EpsM is a putative acetyltransferase from Bacteroidota, and the sequence used here may represent a single domain of it.

Target sequence: MSNICLFGASGHGKVVKDVAASTNTVIDAFIDDHPKSEFLQGIPVVSSSKIATYAGNKFLISIGNNSVRKVLSQKIKNDFTRLIHKTATISPSAKIAEGTVIMNGTNINADANIGKHVIINTAAIIEHDCHIGDFVHISPNATITGNVTIGEGTHIGAGAIVIPNIKIGKWATIGAGAVIINDVPDDAVVVGNPGKIKKYNNE

Starting binder, a 71-residue minibinder: SEQEQRQRLIRSYIRNASRFLREGDLEHAGFLLKFVRYYDDNDPDIQKLNMKRFRKAMKQLEQLEAAEAAQ

A model of the two together, with the target as the first chain:
């Protein structure tokens, strides 16, 4: 029987632990580059220098920052698991890749394709035929409507709404509560209702 | 339950420590058994468990450490 480890012992790590608990998945340890205590909620917190002790465990990266999660996914040699909260409602035709965590109260509809190391946060909705790229974070209560494509590494802010058939590029940032009615280019920061490009992440 | 998850964690640590001991990896075995000892000392739910395998693993670790020190 193989228990899992979580890489990241922060607030997000606690939420991911609750997802694991919802399906009776046991966490052997939190692994962290900079442990702040020996235990988090009764689970050992172990320095990443000791990660070889857990070579037999599958991992999930419990770090909210998308670029940091991507870098860690390339360094960690273990196989990755996925975690889906017991209360999530997921279409049988949806596909969810390794390393992804699906939080409580979420809905993922028909033929949605969810990439690797994605965060689908609390109560988010992913409608039919959506393509969600690797390392995307869909924040709490966001609504992604039908046939939307979201590029790798993009962050969709809490409560944001994306209308059908929109293409959002890579490494974009959609502000909380934004209403997206036009395609969004790579690296764009979009805020407001209706969404307007405020700047680009490299500016 | 939280109790069941801690018990399963502890059994995983004991199993893995025993494997490390069979492989001669005293450092990794000792590291895991340190956490098991912490729970055995401090957690009533763990203190209820039959800890024969933990005690056997600790004794084996002590014997192997003593043998290594004599080299």
């Amino acid at each position: 029987m193989s228990n899992i480890c979580l890489f990241g012992a922060s607030g997000h790590g606690k939420v991911v632990k609750d997802v694991a608990a919802s399906t009776n998945t046991v966490i052997d340890a939190f692994i962290d580059d900079h442990p702040k205590s020996e235990f988090l909620q009764g689970i050992p917190v172990v320095s990443s220098s000791k990660i070889a002790t857990y070579a037999g465990n599958k991992f999930l990266i419990s770090i909210g920052n998308n670029s940091v999660r991507k870098v860690l996914s390339q360094k960690i040699k273990n196989d990755f698991t996925r975690l889906i909260h017991k209360t999530a409602t997921i279409s049988p035709s949806a596909k969810i890749a390794e390393g992804t965590v699906i939080m409580n109260g979420t809905n993922i509809n028909a033929d949605a394709n969810i990439g690797k190391h994605v965060i689908i946060n609390t109560a988010a909705i992913i409608e039919h035929d959506c393509h969600i790229g690797d390392f995307v974070h869909i924040s709490p209560n966001a609504t992604i409507t039908g046939n939307v494509t979201i590029g790798e590494g993009t962050h969709i802010g809490a409560g944001a709404i994306v209308i059908p058939n929109i293409k959002i590029g890579k490494w974009a940032t959609i502000g909380a509560g934004a209403v997206i009615i036009n395609d969004v280019p790579d690296d764009a920061v979009v805020v407001g209702n209706p969404g307007k490009i405020k700047k680009y992440n490299n500016e | 339950s939280e109790q069941e998850q801690r018990q399963r964690l502890i059994r995983s640590y004991i199993r893995n420590a025993s494997r490390f001991l069979r492989e001669g990896d005293l450092e990794h075995a000792g590291f895991l058994l340190k956490f098991v000892r912490y729970y055995d000392d401090n957690d009533p739910d763990i203190q209820k468990l039959n800890m024969k395998r933990f005690r056997k693993a600790m004794k084996q670790l002590e014997q192997l450490e003593a043998a290594e020190a004599a080299q």

The site lay near the target's N-terminus and consisted largely of loops. Helix 1 of the binder ran past target Ala21 and the loop from Asn24 to Asp28, reaching Pro44 and Tyr54. Helix 2 covered target Phe39, Gly42, the strand residues Pro44 and Val46, and the stretch from Lys50 to Tyr54.

All structures and binding outcomes described here were predicted by computation, and none was measured in an assay. Each candidate carried one or two swaps in the binder and was compared with the incumbent, the best design up to that point.

## Candidate 1: Y13H

Y13H left the design a weaker binder in the prediction. In helix 1, Tyr13 had rested against target Asp28, Pro44 and Tyr54, hydrogen bonding to the Asp28 backbone and to Tyr54. Histidine still touched Asp28 and bonded to Tyr54, but lost the rest, probably for lack of reach. New contacts from binder Leu9 to target Ile43 and Pro44 did not compensate.

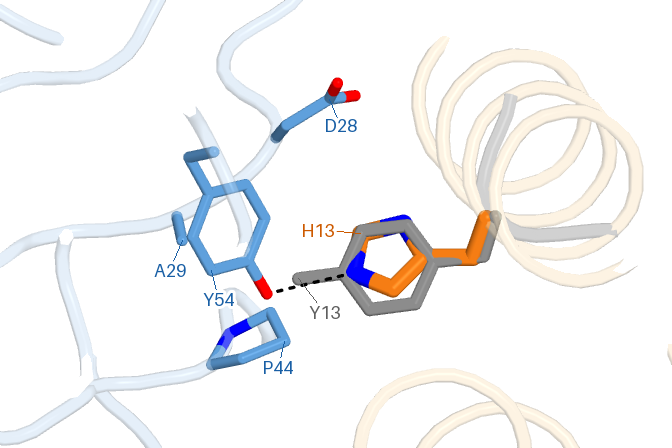
Y13H, with the old side chain in gray, the new one in orange, and target Asp28, Ala29, Pro44 and Tyr54 in blue. Dashes in these pictures mark polar contacts in a single prediction; only those that persist from model to model count as bonds in the text.

## Candidate 2: Q5W and Y13K

The predicted affinity of the Q5W/Y13K variant decreased sharply. It could not be placed reliably on the target. Tryptophan added bulk where Gln5 had met target Ala21, while lysine removed the ring and hydroxyl of Tyr13, and either could have been responsible.

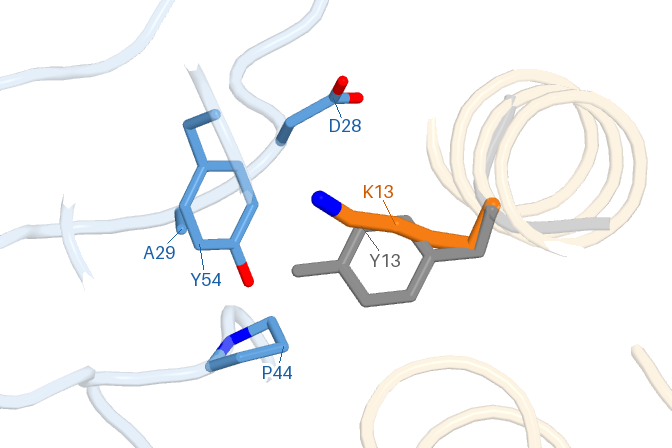
Y13K, with the variant laid onto the earlier pose, near target Asp28, Pro44 and Tyr54.

## Candidate 3: Q5L

Q5L was predicted to stabilize the complex. Near the start of helix 1, Gln5 had touched only target Ala21, whereas leucine also reached Asn24 and Val26. A nonpolar side chain plausibly suited the alanine and valine better than an amide that had found no hydrogen-bond partner on the target. This candidate became the incumbent.

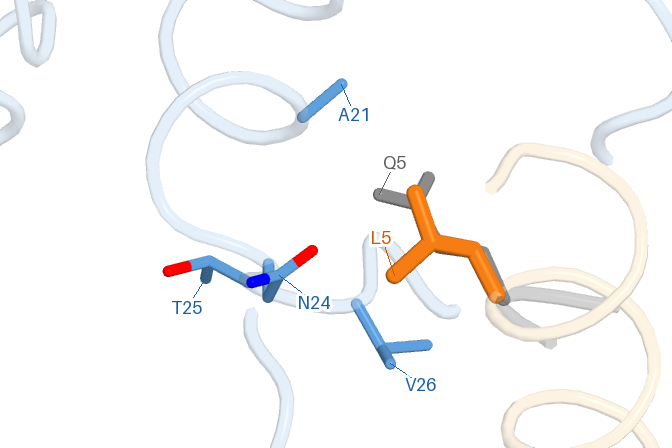
Q5L beside target Ala21, Asn24, Thr25 and Val26.

## Candidate 4: L5I

L5I appeared to impair modelled binding. Isoleucine kept target Ala21 and Val26 but lost Asn24. Because it is an isomer of leucine that branches closer to the backbone, shape seemed to matter here as well as hydrophobicity. Leu5 stayed.

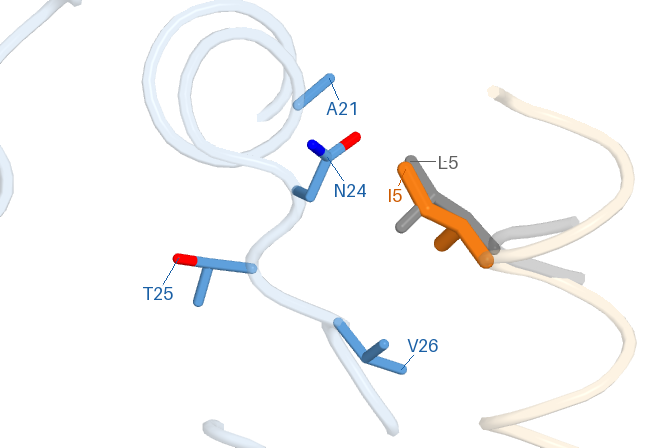
L5I beside target Ala21, Asn24, Thr25 and Val26.

## Candidate 5: L9R and Y38H

Together, L9R and Y38H gave a binder predicted to be stronger. Leu9 in helix 1 had touched only target Asp28. Arginine kept that contact, extended to Ile43 and hydrogen bonded to the Ile27 backbone, with a charge that may have suited the acidic neighbor. In helix 2, His38 lay against target Phe39 as tyrosine had, while binder Tyr39 lost touch with target Pro44. The swaps could not be credited separately, and both passed into the new incumbent.

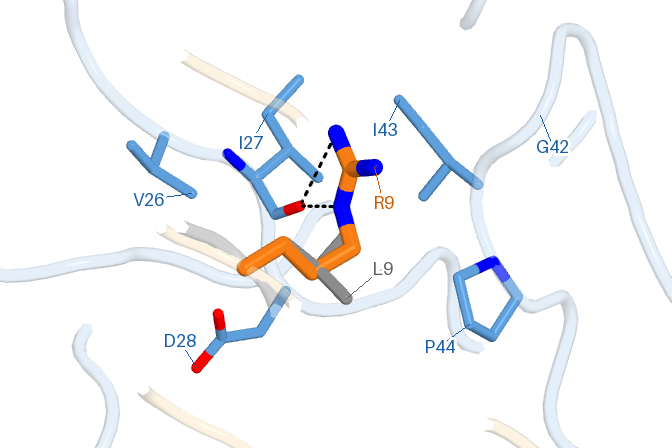
L9R near target Ile27, Asp28, Ile43 and Pro44.

## Candidate 6: R9L and F35I

The computed affinity of the R9L/F35I variant fell steeply. Restoring Leu9 gave up the links to target Ile27 and Ile43. In helix 2, Phe35 had spanned target Phe39, Pro44 and Val46, but the smaller isoleucine reached only Pro44. Both helices thus lost contact, and their shares of the damage were unresolved.

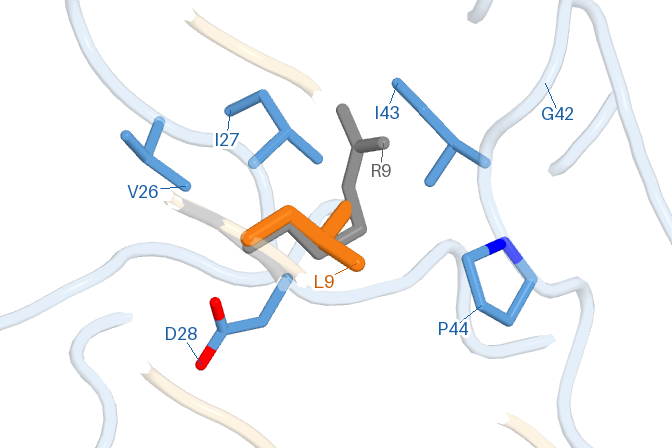
R9L near target Ile27, Asp28, Ile43 and Pro44.

## Candidate 7: R8M and F31Q

R8M with F31Q was predicted to destabilize the complex severely. No dependable binding arrangement emerged. Arg8 in helix 1 had hydrogen bonded to the backbone of target Asn24 and leaned on Val26, and Phe31 in helix 2 had covered target Val46 and Lys50. Losing a hydrogen-bond donor, a nonpolar ring or both could explain the result.

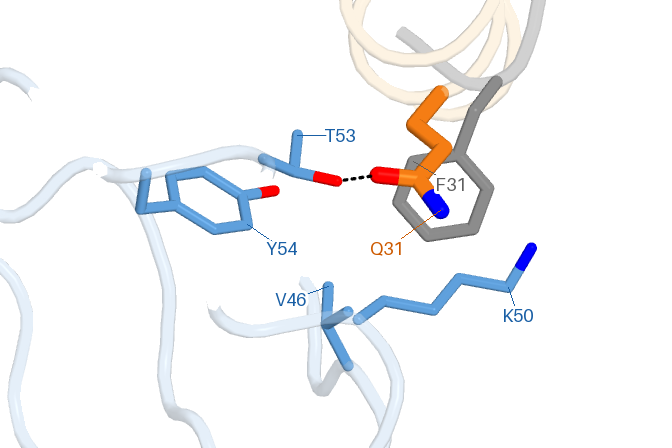
F31Q near target Val46, Lys50, Thr53 and Tyr54.

## Candidate 8: L32F

L32F appeared to weaken binding in the model. The incumbent's Leu32, in helix 2, touched target Thr53. Phenylalanine added Tyr54, and binder Phe31 gained contact with both of those residues, but the salt bridge from binder Glu27 to target Lys50 disappeared. The larger ring may have shifted the helix, trading the ion pair for less valuable packing.

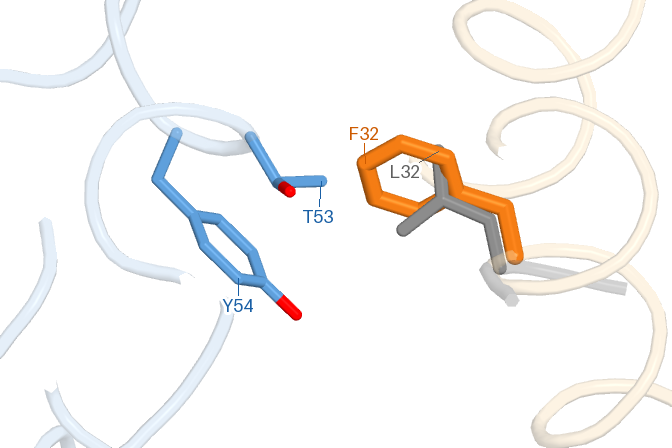
L32F beside target Thr53 and Tyr54.

## Candidate 9: L5F

L5F left the design about as good a binder, according to the prediction. Like leucine, phenylalanine met target Ala21, Asn24 and Val26, and binder Arg9 picked up target Pro44. The patch seemed to accept a ring without rewarding it, so the incumbent kept Leu5.

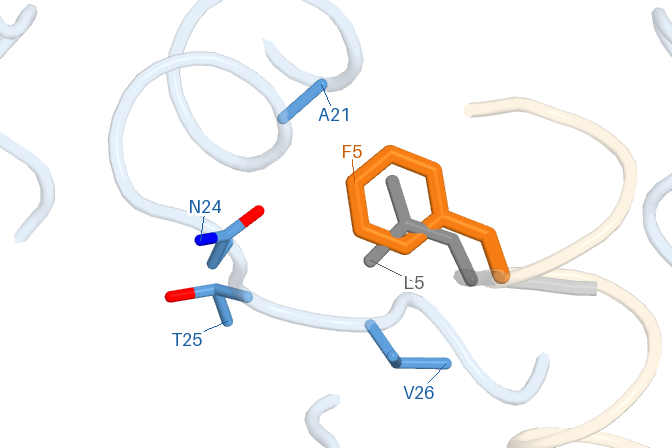
L5F beside target Ala21, Asn24, Thr25 and Val26.

## Candidate 10: R9G

The R9G variant's expected affinity dropped greatly. Its position on the target was uncertain. Glycine removed the side chain that had engaged target Ile27, Asp28 and Ile43, and its flexible backbone may also have loosened helix 1.

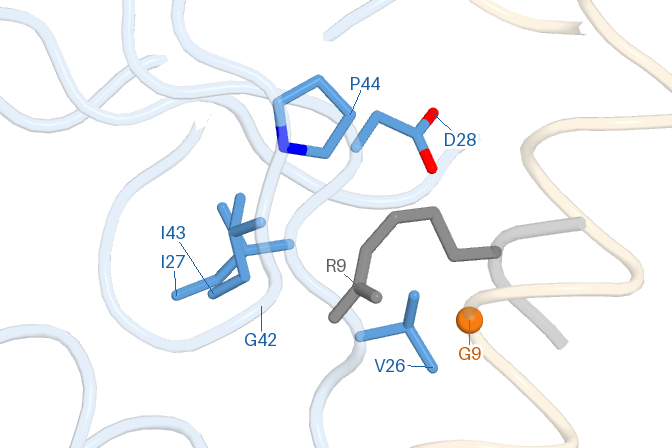
R9G near target Ile27, Asp28, Ile43 and Pro44.

## Candidate 11: E27D

E27D strongly destabilized the modelled complex. Glu27 in helix 2 had formed the salt bridge with target Lys50, whereas aspartate made no lasting contact with the target. The charge was unchanged, which suggested that shortening the side chain by one methylene put the lysine out of reach. Aspartate's lower helix propensity may have contributed.

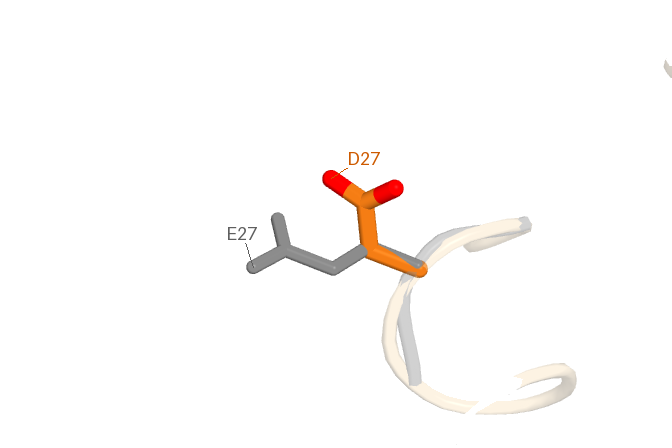
E27D, with the old binder laid onto the new pose and no target residue close enough to draw.

## Candidate 12: R9M

R9M appeared to have little effect on predicted binding. Methionine lost the hydrogen bond to target Ile27 and the contact with Ile43, but kept Asp28 and reached Pro44. Target Pro44 also regained binder Tyr39 while losing binder Tyr13. Arginine's charge and hydrogen bond therefore seemed replaceable by the packing of another long, flexible chain. Arg9 was retained.

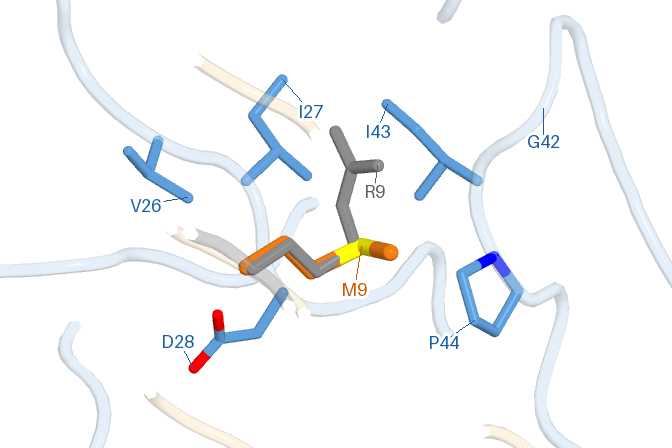
R9M near target Ile27, Asp28, Ile43 and Pro44.

## Candidate 13: L5Y and Y13L

L5Y and Y13L left the design a far weaker predicted binder. No well-defined complex was found. Tyrosine replaced the leucine that met target Ala21, Asn24 and Val26, and Leu13 could not supply the hydrogen bonds of Tyr13. Since position 5 had tolerated phenylalanine, suspicion fell more on Y13L, although the added hydroxyl of Tyr5 was not cleared.

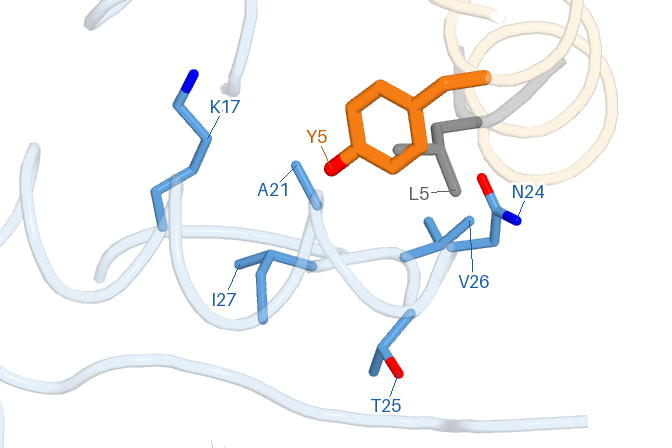
L5Y near target Lys17, Ala21, Asn24 and Val26.

## Candidate 14: R9Y and F35L

The modelled affinity of the R9Y/F35L variant decreased greatly. How it would sit on the target was unclear. A rigid ring replaced the flexible Arg9 beside target Asp28, and leucine offered less surface than Phe35 to target Phe39, Pro44 and Val46. Neither effect was isolated.

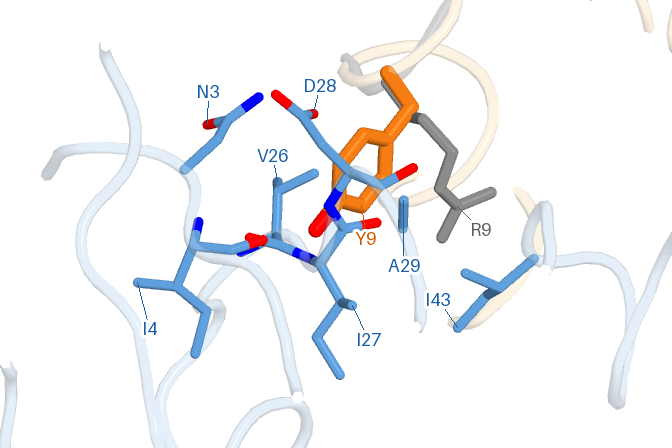
R9Y, with the variant laid onto the earlier pose, near target Ile27, Asp28 and Ile43.

## Candidate 15: H28Y and F35M

H28Y with F35M was computed to make the complex much less stable. The prediction did not settle on a trustworthy pose. In the incumbent, His28 of helix 2 both touched and hydrogen bonded to target Thr53. Tyrosine may have been too long to do the same, or methionine may have been a poor substitute for the flat ring of Phe35.

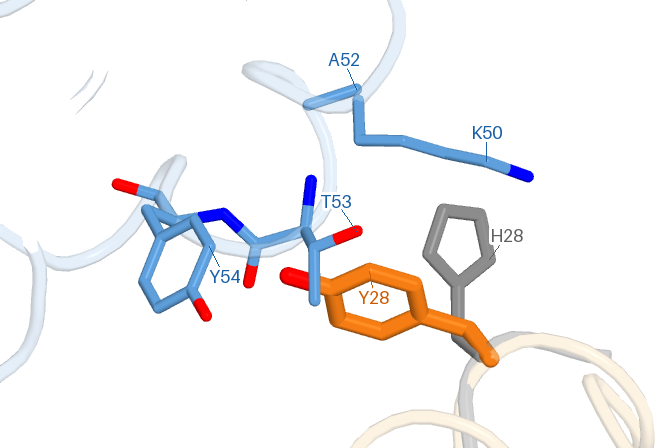
H28Y, with the variant laid onto the earlier pose, near target Lys50, Ala52, Thr53 and Tyr54.

## Candidate 16: L5T and L32W

L5T and L32W appeared to impair predicted binding severely. No convincing interface remained to inspect. Threonine is shorter and more polar than Leu5 and branches like isoleucine, while tryptophan brought even more bulk than phenylalanine to the position facing target Thr53. Each resembled an earlier unfavorable swap, so both were plausible causes.

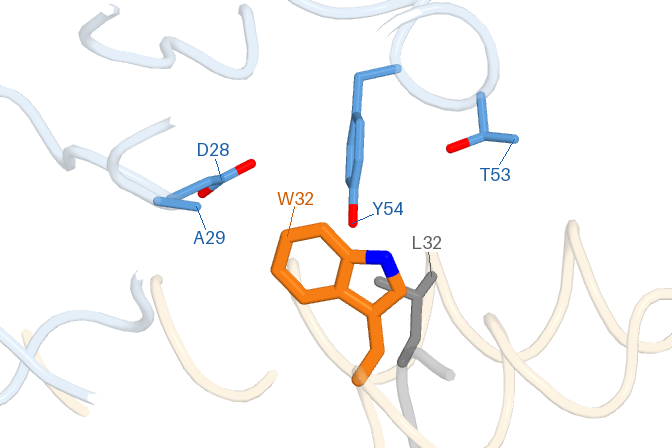
L32W near target Asp28, Ala29, Thr53 and Tyr54.

## Candidate 17: F31R

F31R left the design a much weaker binder in the prediction. Its placement on the target was doubtful. Phe31 had lain against target Val46 and Lys50, so arginine probably both removed nonpolar cover and put a positive charge beside the lysine.

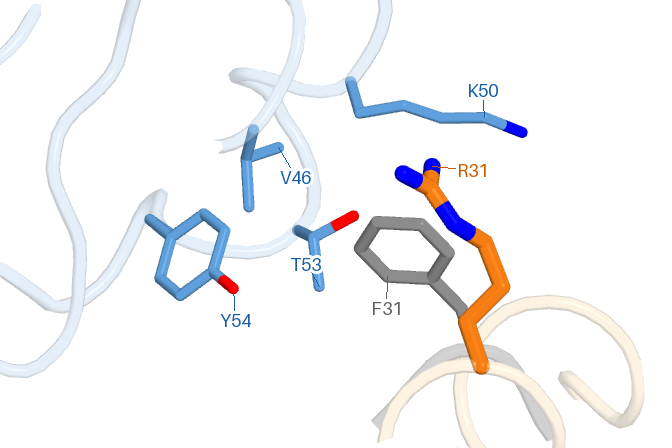
F31R, with the variant laid onto the earlier pose, near target Val46, Lys50, Thr53 and Tyr54.

## The final design and its site

The best design overall was candidate 5, carrying Q5L, L9R and Y38H. It was predicted to bind far better than the starting design, and its interface was modelled with confidence.

Final sequence: SEQELRQRRIRSYIRNASRFLREGDLEHAGFLLKFVRHYDDNDPDIQKLNMKRFRKAMKQLEQLEAAEAAQ

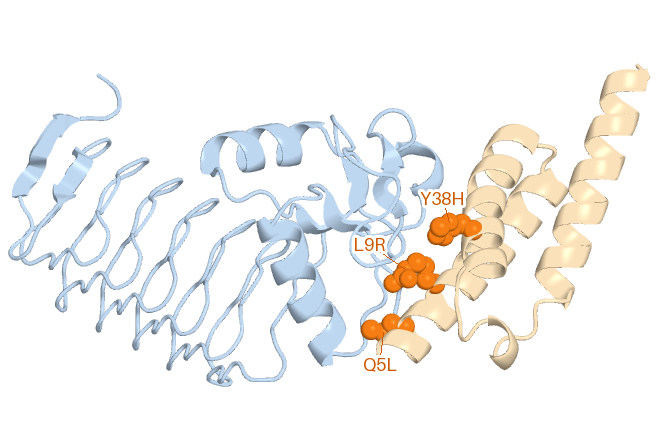
The final complex, with the target in pale blue, the binder in pale orange and the side chains that differ from the start as orange spheres.

On binder helix 1, the predictions favored leucine or phenylalanine at position 5, covering target Ala21, Asn24 and Val26, over glutamine or isoleucine. Position 9 suited a long, flexible arginine or methionine beside target Asp28, and did poorly with glycine. Tyr13, bridging target Asp28 and Tyr54, was preferred in every comparison. Binder Arg8 and Ser12 added hydrogen bonds to the target Asn24 backbone and Asp28, respectively, though neither was tested alone.

On binder helix 2, the predictions favored glutamate at position 27 to reach target Lys50, phenylalanine at 31 over target Val46 and Lys50, and leucine at 32 against target Thr53. Phe35, spanning target Phe39, Pro44 and Val46, and His28, bonded to target Thr53, also seemed worth keeping, although they were changed only in paired swaps. Binder His38 and Tyr39 completed the interface at target Phe39 and Gly42. The predictions argued against shortening the acid at 27, placing a positive charge at 31, or enlarging 32 to gain packing at the expense of the salt bridge.